The target was transcription elongation factor SPT4 from Drosophila melanogaster.

Target sequence: MAFDAIPKDLRGLRACLVCSLVKSFDQFETDGCENCEEFLRMKNNKDNVYDHTSNNFDGIIALTTPTDSWVAKWQRLSRFTRGIYAISVSGTLPQSTLRDMKNRGIVYKSRDRSQR

Starting minibinder: RVVSDREELRRYLENPRRLIVIAGRLTPEVLRSPYFQRILAFLRQLARGGTVAVEQNGEIVLIFDNWTEADARRLIRLLQ

In silico complex, binder last:
Amino acid sequence: MAFDAIPKDLRGLRACLVCSLVKSFDQFETDGCENCEEFLRMKNNKDNVYDHTSNNFDGIIALTTPTDSWVAKWQRLSRFTRGIYAISVSGTLPQSTLRDMKNRGIVYKSRDRSQR
Amino acid sequence: RVVSDREELRRYLENPRRLIVIAGRLTPEVLRSPYFQRILAFLRQLARGGTVAVEQNGEIVLIFDNWTEADARRLIRLLQ
Repeated sequence: MAFDAIPKDLRGLRACLVCSLVKSFDQFETDGCENCEEFLRMKNNKDNVYDHTSNNFDGIIALTTPTDSWVAKWQRLSRFTRGIYAISVSGTLPQSTLRDMKNRGIVYKSRDRSQR
Repeated sequence: RVVSDREELRRYLENPRRLIVIAGRLTPEVLRSPYFQRILAFLRQLARGGTVAVEQNGEIVLIFDNWTEADARRLIRLLQ
């Protein structure tokens, strides 16, 4: 509860390519992605932050109650932490990351709405 | 204005440029919480002129076209 993942300002914002959580680069490096750290391993790893997030995103969802939200259900956010999320995220995960996720049984679905 | 049609929100979501959606159950406790105050502080920094949609109890309750700082204060009043 005391560790809400809300950016303090607009500087250095990126969106996680898997869950669309929006935080600053520094927040991703310090705390990782609260939803994806087990396989994206951004904490204390600048290269993984660059590789697994994108600064190319549109739309903002301010998510208060993930388990009680039609919007969260529709955007596939219901199982994630409360926070700020992007509606559309453009970028490409590394092939090694995609392979690791596949081996773990994690289904990756792109959150890039610009192609649809 | 007030929108209760999920289909209208879907049309906004197809072009999400400058769209902000406040999503979840907005009880008085949530609205007064430090968490929601941090959300509002962040949203006030975003570029003006966008559209803000508010979900309440599974419905879209409000849409603010051309969002301003004053709309954040109005939103709190309207939901209490």

None of these binders was made or tested; all structures and outcomes were computed.

## Step 1: R25K, V30E, Q56R

We begin with three swaps in the binder. Arg25 formed a salt bridge with target Asp68 and a backbone hydrogen bond to target Thr65. Val30 rested against target Thr64, and Gln56 had no lasting contact.

The trio was predicted to bind more tightly and became the incumbent, the design to build on. Lys25 kept the backbone bond but lost the salt bridge, while Glu30 gained a hydrogen bond to target Thr64. A polar partner may have suited that threonine, though no single swap can take the credit.

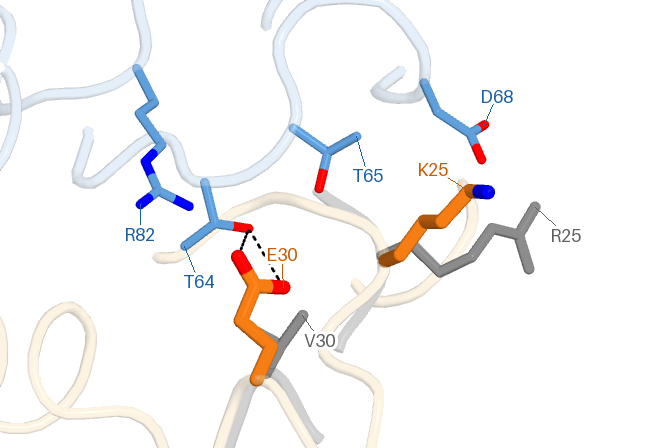
R25K and V30E, with old side chains gray, new ones orange, and target Thr64, Thr65, Asp68 and Arg82 blue. Here and below, any dashes link polar atoms that lie close in one sampled model; a bond that most other predictions lack is treated as absent in the text.

## Step 2: L13V, A23M, N57K

Binder Leu13 lay against target Trp70, Trp74 and Ile87. Ala23 paired its backbone with target Ala62 and Thr64, and Asn57 grazed target Asp68.

This variant came out far behind in the prediction and could not be placed reliably on the target. Methionine may have crowded the paired strands, or valine may have fallen short of the tryptophans.

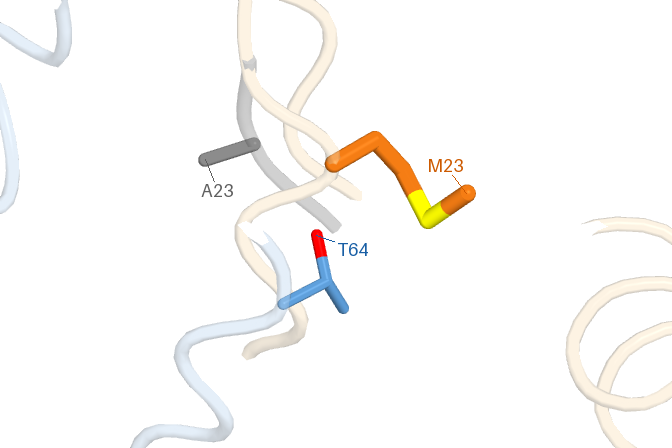
A23M near target Thr64, with the old binder laid onto the new pose.

## Step 3: S4E, L46I

Binder Ser4 made no regular contact, whereas Leu46, in the third helix, touched target Leu10 and Ile60.

The swaps were expected to reduce affinity and were dropped. Ile46 kept both partners, but packing shifted elsewhere, with binder Phe42 leaving target Leu10 and binder Arg10 leaving target Trp74. Which swap was responsible remained unclear.

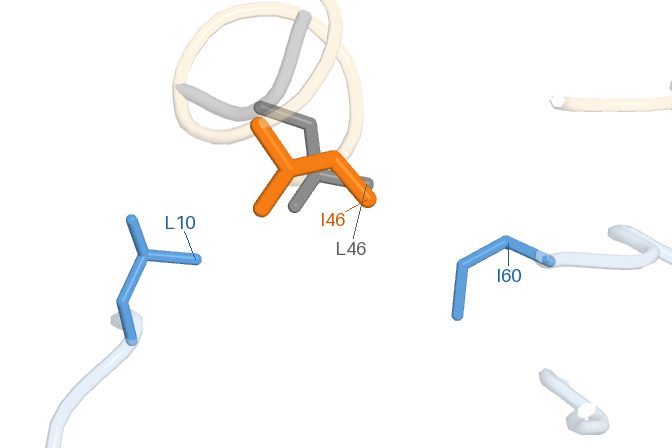
L46I beside target Leu10 and Ile60.

## Step 4: E29A

Glu29 sat in the binder's second helix without a consistent partner on the target.

In the prediction, alanine probably came out behind, so the incumbent stayed. Ala29 found no partner either, and the scattered packing changes elsewhere offered no clear explanation.

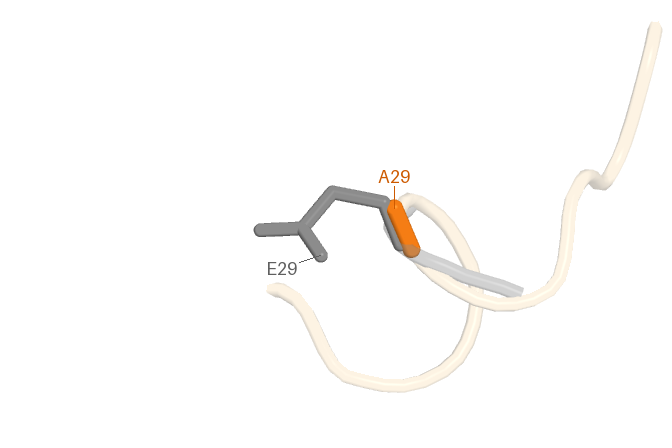
E29A, with no target residue near enough to draw.

## Step 5: L19S, I20V, E55M

On the binder's second strand, Leu19 paired its backbone with target Ile60 and touched target Ile87, while Ile20 leaned on that same Ile60. Binder Glu55 hydrogen-bonded to target Ser69 and the backbone of target Trp70.

The set was predicted to destabilize the complex severely, and no trustworthy binding arrangement emerged. Plausibly, the smaller strand residues buried less hydrophobic surface, and methionine could not replace glutamate's hydrogen bonds.

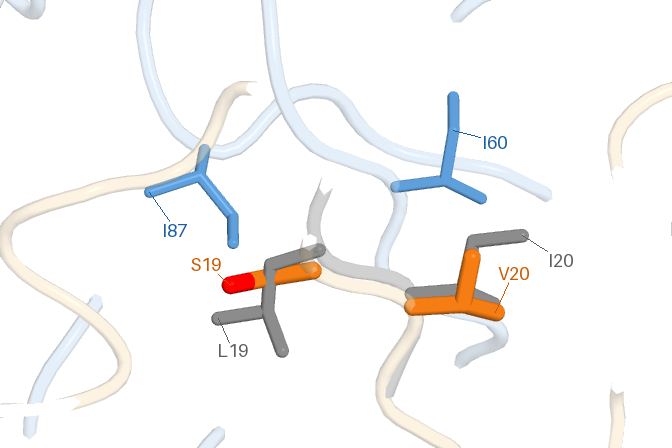
L19S and I20V with target Ile60 and Ile87.

## Step 6: L46I, I60R

Recall that binder Leu46 touched target Leu10 and Ile60. The binder's own Ile60, on its fourth strand, had no settled contact.

This pair was predicted to bind worse and was set aside. Ile46 reached only target Leu10, Arg60 engaged nothing, and binder Arg10 parted from target Trp74. Thinner packing may have contributed, although binder Tyr35 gained contacts.

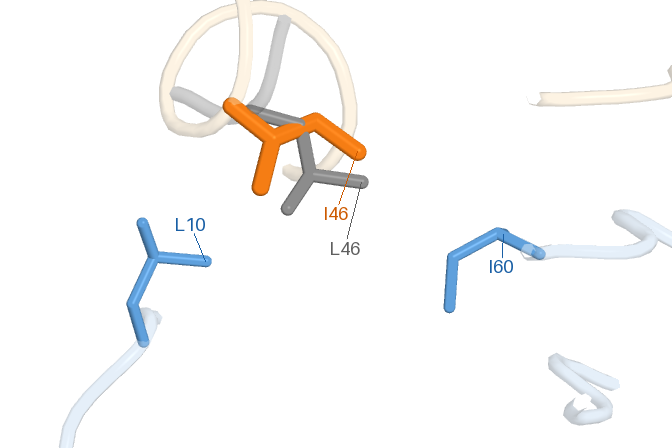
L46I with target Leu10 and Ile60.

## Step 7: Y12R

Tyr12 belonged to the binder's first helix and made no sustained contact with the target.

Arginine here was expected to enhance affinity, and this design became the incumbent. Arg12 also stayed off the target, but binder Lys25 gained a salt bridge to target Asp68. The benefit was presumably indirect, perhaps through overall charge or the seating of the helix.

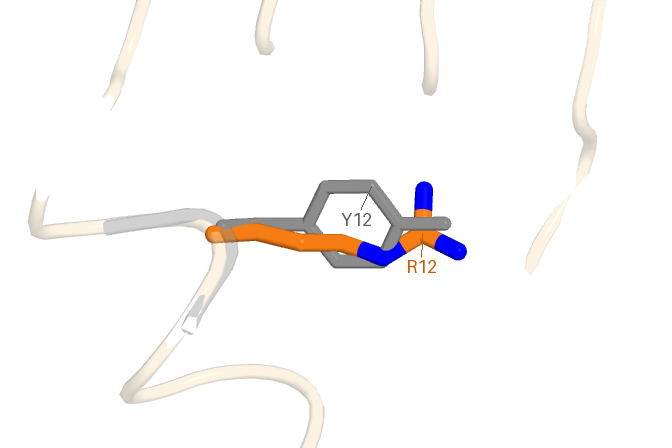
Y12R, with no target residue within drawing range.

## Step 8: S4E, K25A, N66R

Of these binder residues, only Lys25 held the target, through its backbone bond to Thr65 and its side chain's packing and salt bridge with Asp68.

The variant was predicted to bind much more weakly. Ala25 preserved the backbone bond but lost target Asp68, and binder Leu13, Pro16 and Val21 each lost some packing. Shortening the lysine may have mattered, but the accompanying swaps could have too.

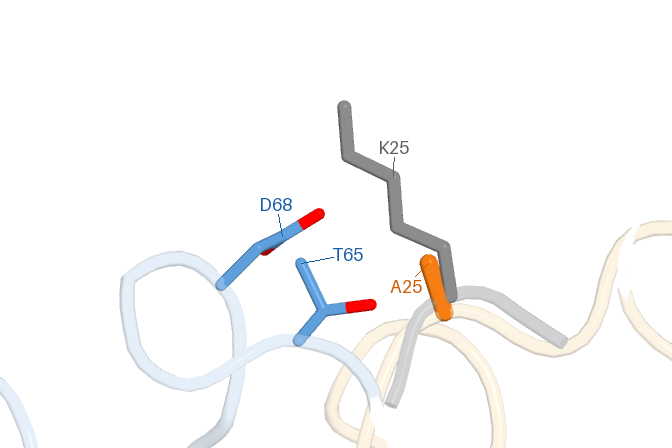
K25A beside target Thr65 and Asp68.

## Step 9: V2I, R44K

Here were two conservative swaps, at binder positions that had no persistent target contact.

Predicted affinity was essentially unchanged, and the incumbent remained. Neither new side chain engaged the target. Notice that binder Lys25 lost its salt bridge to target Asp68 at no evident cost, suggesting that the bridge itself was dispensable.

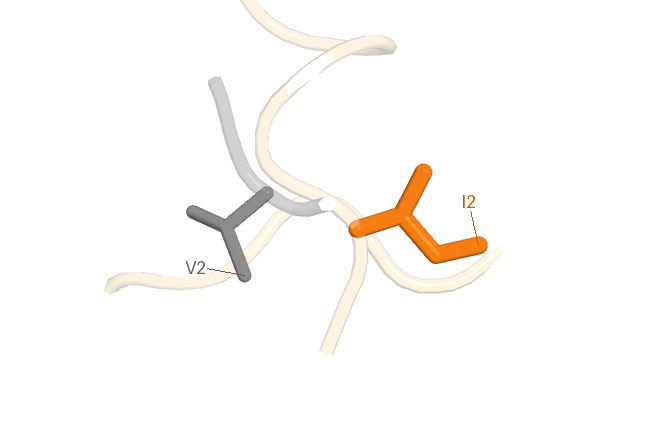
V2I, with no target residue close enough to show.

## Step 10: L26I, Q45E, N66R

Binder Leu26 sat against target Thr64. Gln45 hydrogen-bonded to the backbone of target Lys8 and touched target Asp9 and Leu10, while Asn66 lacked a partner.

The prediction put this design far behind. Ile26 only brushed target Thr64, and Glu45 lost the hydrogen bond, scarcely reaching target Lys8. Glutamate lacks glutamine's amide donor and may have been repelled by target Asp9, though its effect was not isolated.

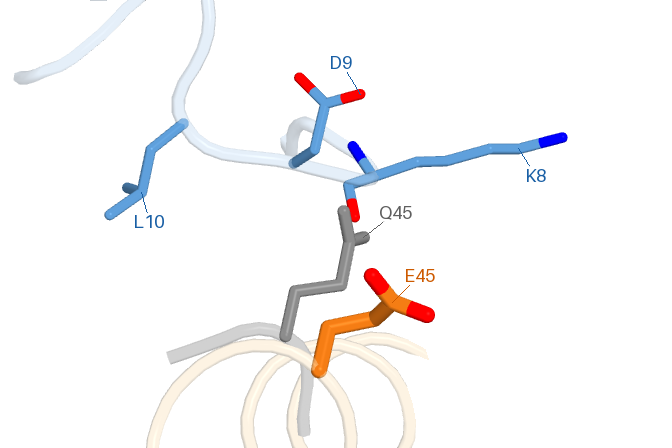
Q45E with target Lys8, Asp9 and Leu10.

## Step 11: F42W

Phe42, on the binder's third helix, nestled among target Pro7, Leu10, Leu13 and Ile84.

Tryptophan was predicted to destabilize the complex greatly. It added hydrogen bonds to the backbones of target Pro7 and Asp9 and reached target Ile6 and Ile60, but left target Leu13. Farther away, binder Val21 lost target Ile61. The larger ring probably fitted this hydrophobic patch poorly, whatever new contacts it made.

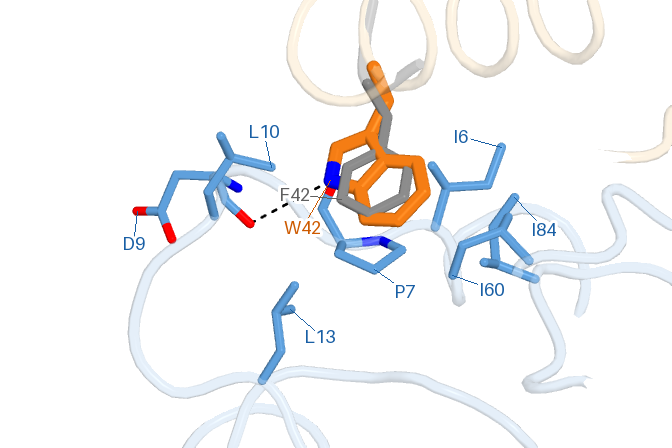
F42W among target Ile6, Pro7, Asp9, Leu10, Leu13, Ile60 and Ile84.

## Step 12: P28K, W67M

Neither Pro28, in the binder's second helix, nor Trp67, in a binder loop, touched the target consistently.

The prediction was about level with the incumbent, which was retained. Both replacements stayed out of the interface, and the contacts gained and lost elsewhere may have balanced.

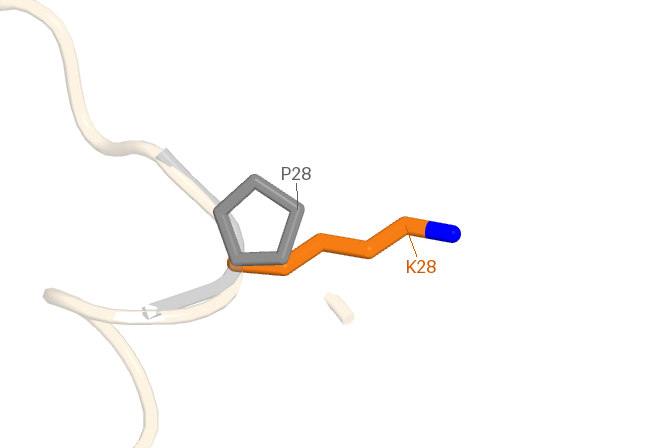
P28K, with no target residue near enough to appear.

## Step 13: A23Q, Q45L, E55Q

All three binder residues made hydrogen bonds: Ala23 to target Ala62 and Thr64, Gln45 to target Lys8, and Glu55 to target Ser69, Trp70 and Val71.

The swaps were expected to reduce affinity sharply, and the binder's placement became uncertain. As with methionine earlier, a long side chain at position 23 may have obstructed strand pairing. Losing the amide at 45 or the charge at 55 could equally have hurt.

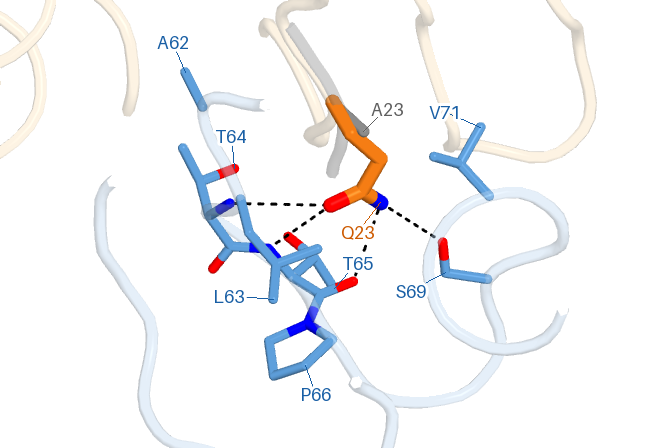
A23Q with target Ala62 through Pro66, Ser69 and Val71.

## Step 14: P16Q

Pro16, in the loop before the binder's second strand, pressed against target Asp58 and Ile87.

With glutamine there, the design was predicted to bind far worse. Gln16 held neither partner, and binder Leu13 lost target Trp70 and Ile87. Proline's rigid ring likely supplied packing while also shaping the loop that positioned its neighbors.

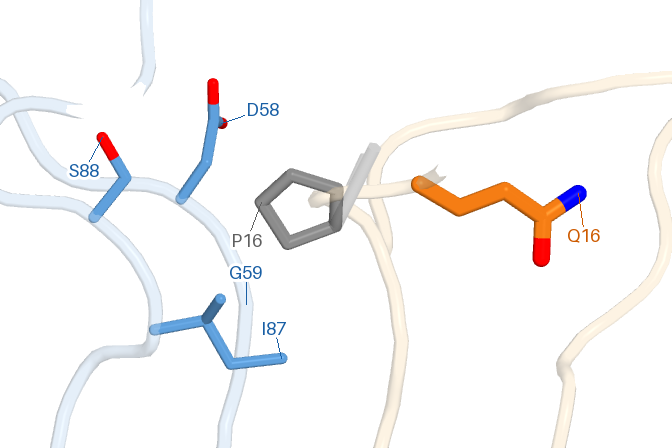
P16Q near target Asp58, Gly59, Ile87 and Ser88.

## Step 15: L46I, I60R

The swaps of step 6 returned, now on a binder carrying Arg12. As before, Leu46 touched target Leu10 and Ile60, and binder Ile60 had no regular partner.

The pair was predicted to stabilize the complex and joined the incumbent. Ile46 kept only target Leu10, Arg60 skimmed target Trp70, and binder Arg6 and Leu9 gained target Trp74. The first helix may have settled differently with Arg12 present, but the contacts did not fully explain the reversal.

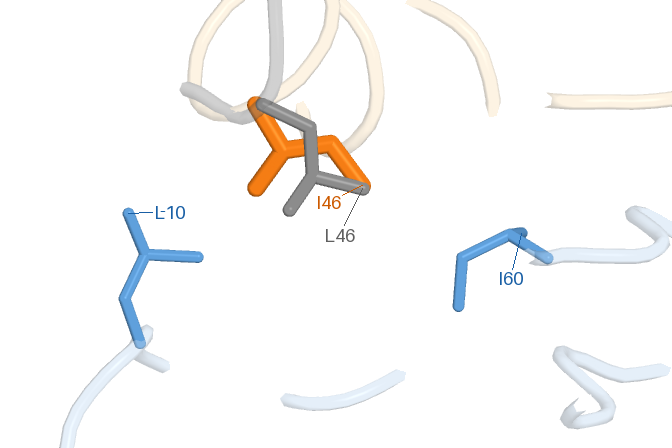
L46I next to target Leu10 and Ile60.

## Step 16: R10W

Arg10, on the binder's first helix, lay along target Trp74.

The swap made no appreciable difference to predicted binding and was not kept. Trp10 touched the same residue, suggesting that either an aromatic ring or arginine's long side chain could cover it.

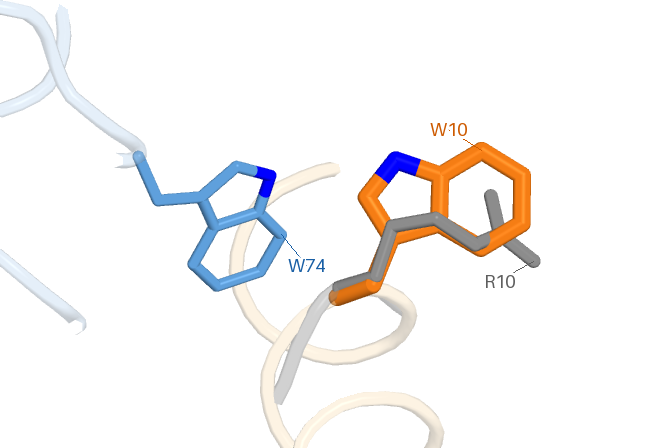
R10W beside target Trp74.

## Step 17: V21I, K25L, R38L

Binder Val21 paired its backbone with target Ile60 and Ala62 and touched target Ile61. Lys25 contacted target Thr65 and Asp68, and Arg38 just reached target Ile6.

Together these swaps were predicted to weaken binding. The backbone bonds survived, Ile21 added target Ile87, Leu25 added a backbone bond with target Asp68, and Leu38 met target Phe3 and Ile6. Binder Glu30, however, lost a salt bridge to target Arg82. That loss, or the removal of positive charge, may have outweighed the extra packing.

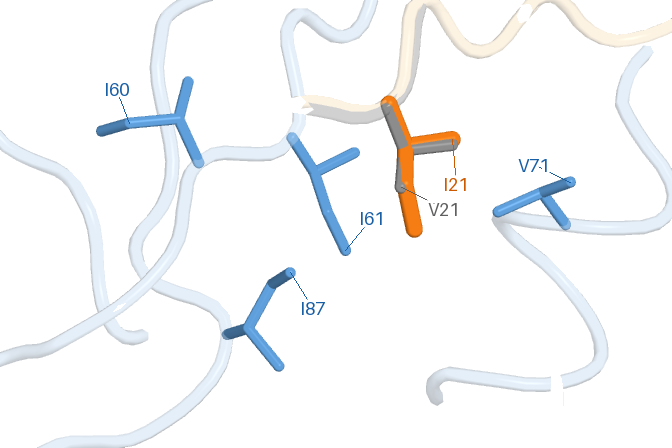
V21I with target Ile60, Ile61, Val71 and Ile87.

## Step 18: K25S, V52L, L75I

Binder Lys25 bonded through its backbone to target Thr65 and lay against target Asp68. Val52 and Leu75 had no enduring target contacts.

The variant came out behind in the prediction. Ser25 kept the backbone bond and hydrogen-bonded to target Asp68, but binder Arg6 and Leu9 slipped off target Trp74. Serine may have been too short to pack well, or the other swaps may have disturbed the binder's fold.

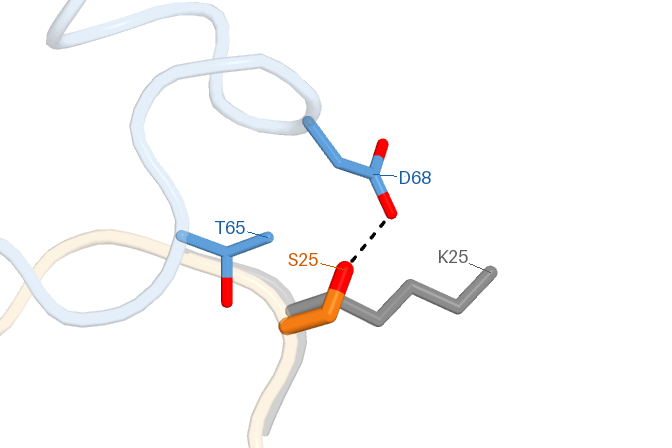
K25S with target Thr65 and Asp68.

## Step 19: R10M, Y35M

Binder Arg10 touched target Trp74. Binder Tyr35 fitted against target Ile6, Thr64 and Arg82 and hydrogen-bonded to the backbones of target Leu63 and Gly83.

This design was predicted to bind far more weakly. Met10 moved to target Trp70, while Met35 touched target Phe3 and Arg82 without hydrogen bonding. Since position 10 had tolerated tryptophan, losing tyrosine's ring and hydroxyl seemed the likelier cause, though the swaps were not separated.

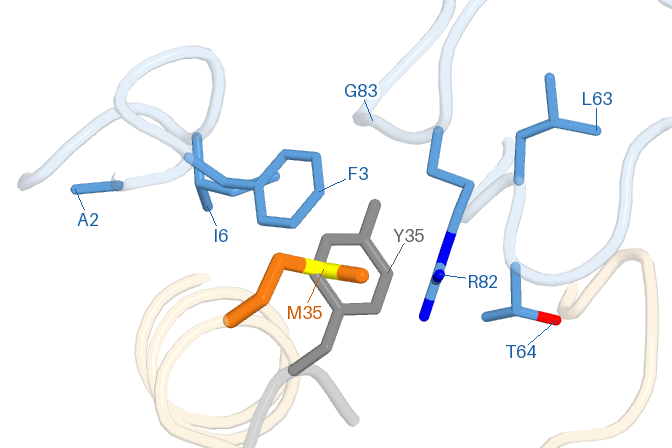
Y35M among target residues including Phe3, Ile6, Leu63, Thr64, Arg82 and Gly83.

## What SPT4 asked of a binder

The best design was the incumbent from step 15, carrying Y12R, R25K, V30E, L46I, Q56R and I60R. It was predicted to bind far better than the starting design.

Final sequence: RVVSDREELRRRLENPRRLIVIAGKLTPEELRSPYFQRILAFLRQIARGGTVAVERNGERVLIFDNWTEADARRLIRLLQ

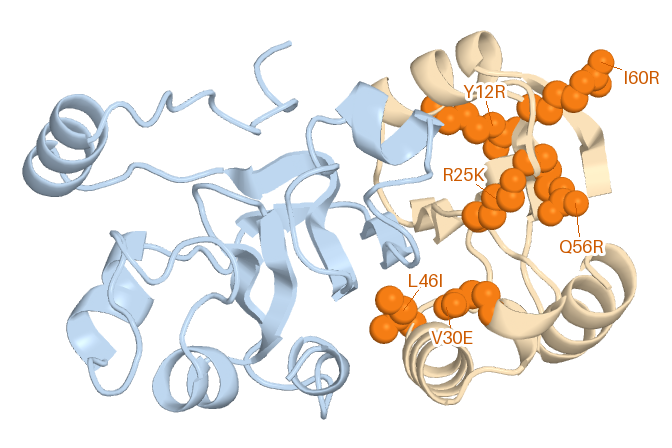
The final complex, with the target pale blue, the binder pale orange, and side chains that differ from the start as orange spheres.

So what did the predictions favor? At the center was a binder strand, Leu19 to Ala23, paired by its backbone with target Ile60, Ala62 and Thr64. The favored form had hydrophobic side chains, a small residue at 23, and Pro16 in the preceding loop.

On one flank, binder Phe42 suited the patch around target Pro7, Leu13 and Ile84, with Gln45 and an aliphatic residue at 46 beside target Leu10. Binder Tyr35 supplied a ring and a hydroxyl for the target's backbone, and Glu30 answered the charge of target Arg82. On the other flank, long or hydrophobic side chains at binder positions 6, 9, 10 and 13 covered target Trp70 and Trp74. Binder Glu55 accepted hydrogen bonds around target Ser69, and Lys25 lay beside target Asp68.

The clearest things to avoid were tryptophan at 42 and glutamine at 16, each tried alone. Grouped swaps argued more tentatively against bulk at 23, smaller residues at 19 and 20, and replacing Lys25, Tyr35, Gln45 or Glu55. Throughout, the predictions favored preserving the fit of these binder positions over simply adding contacts.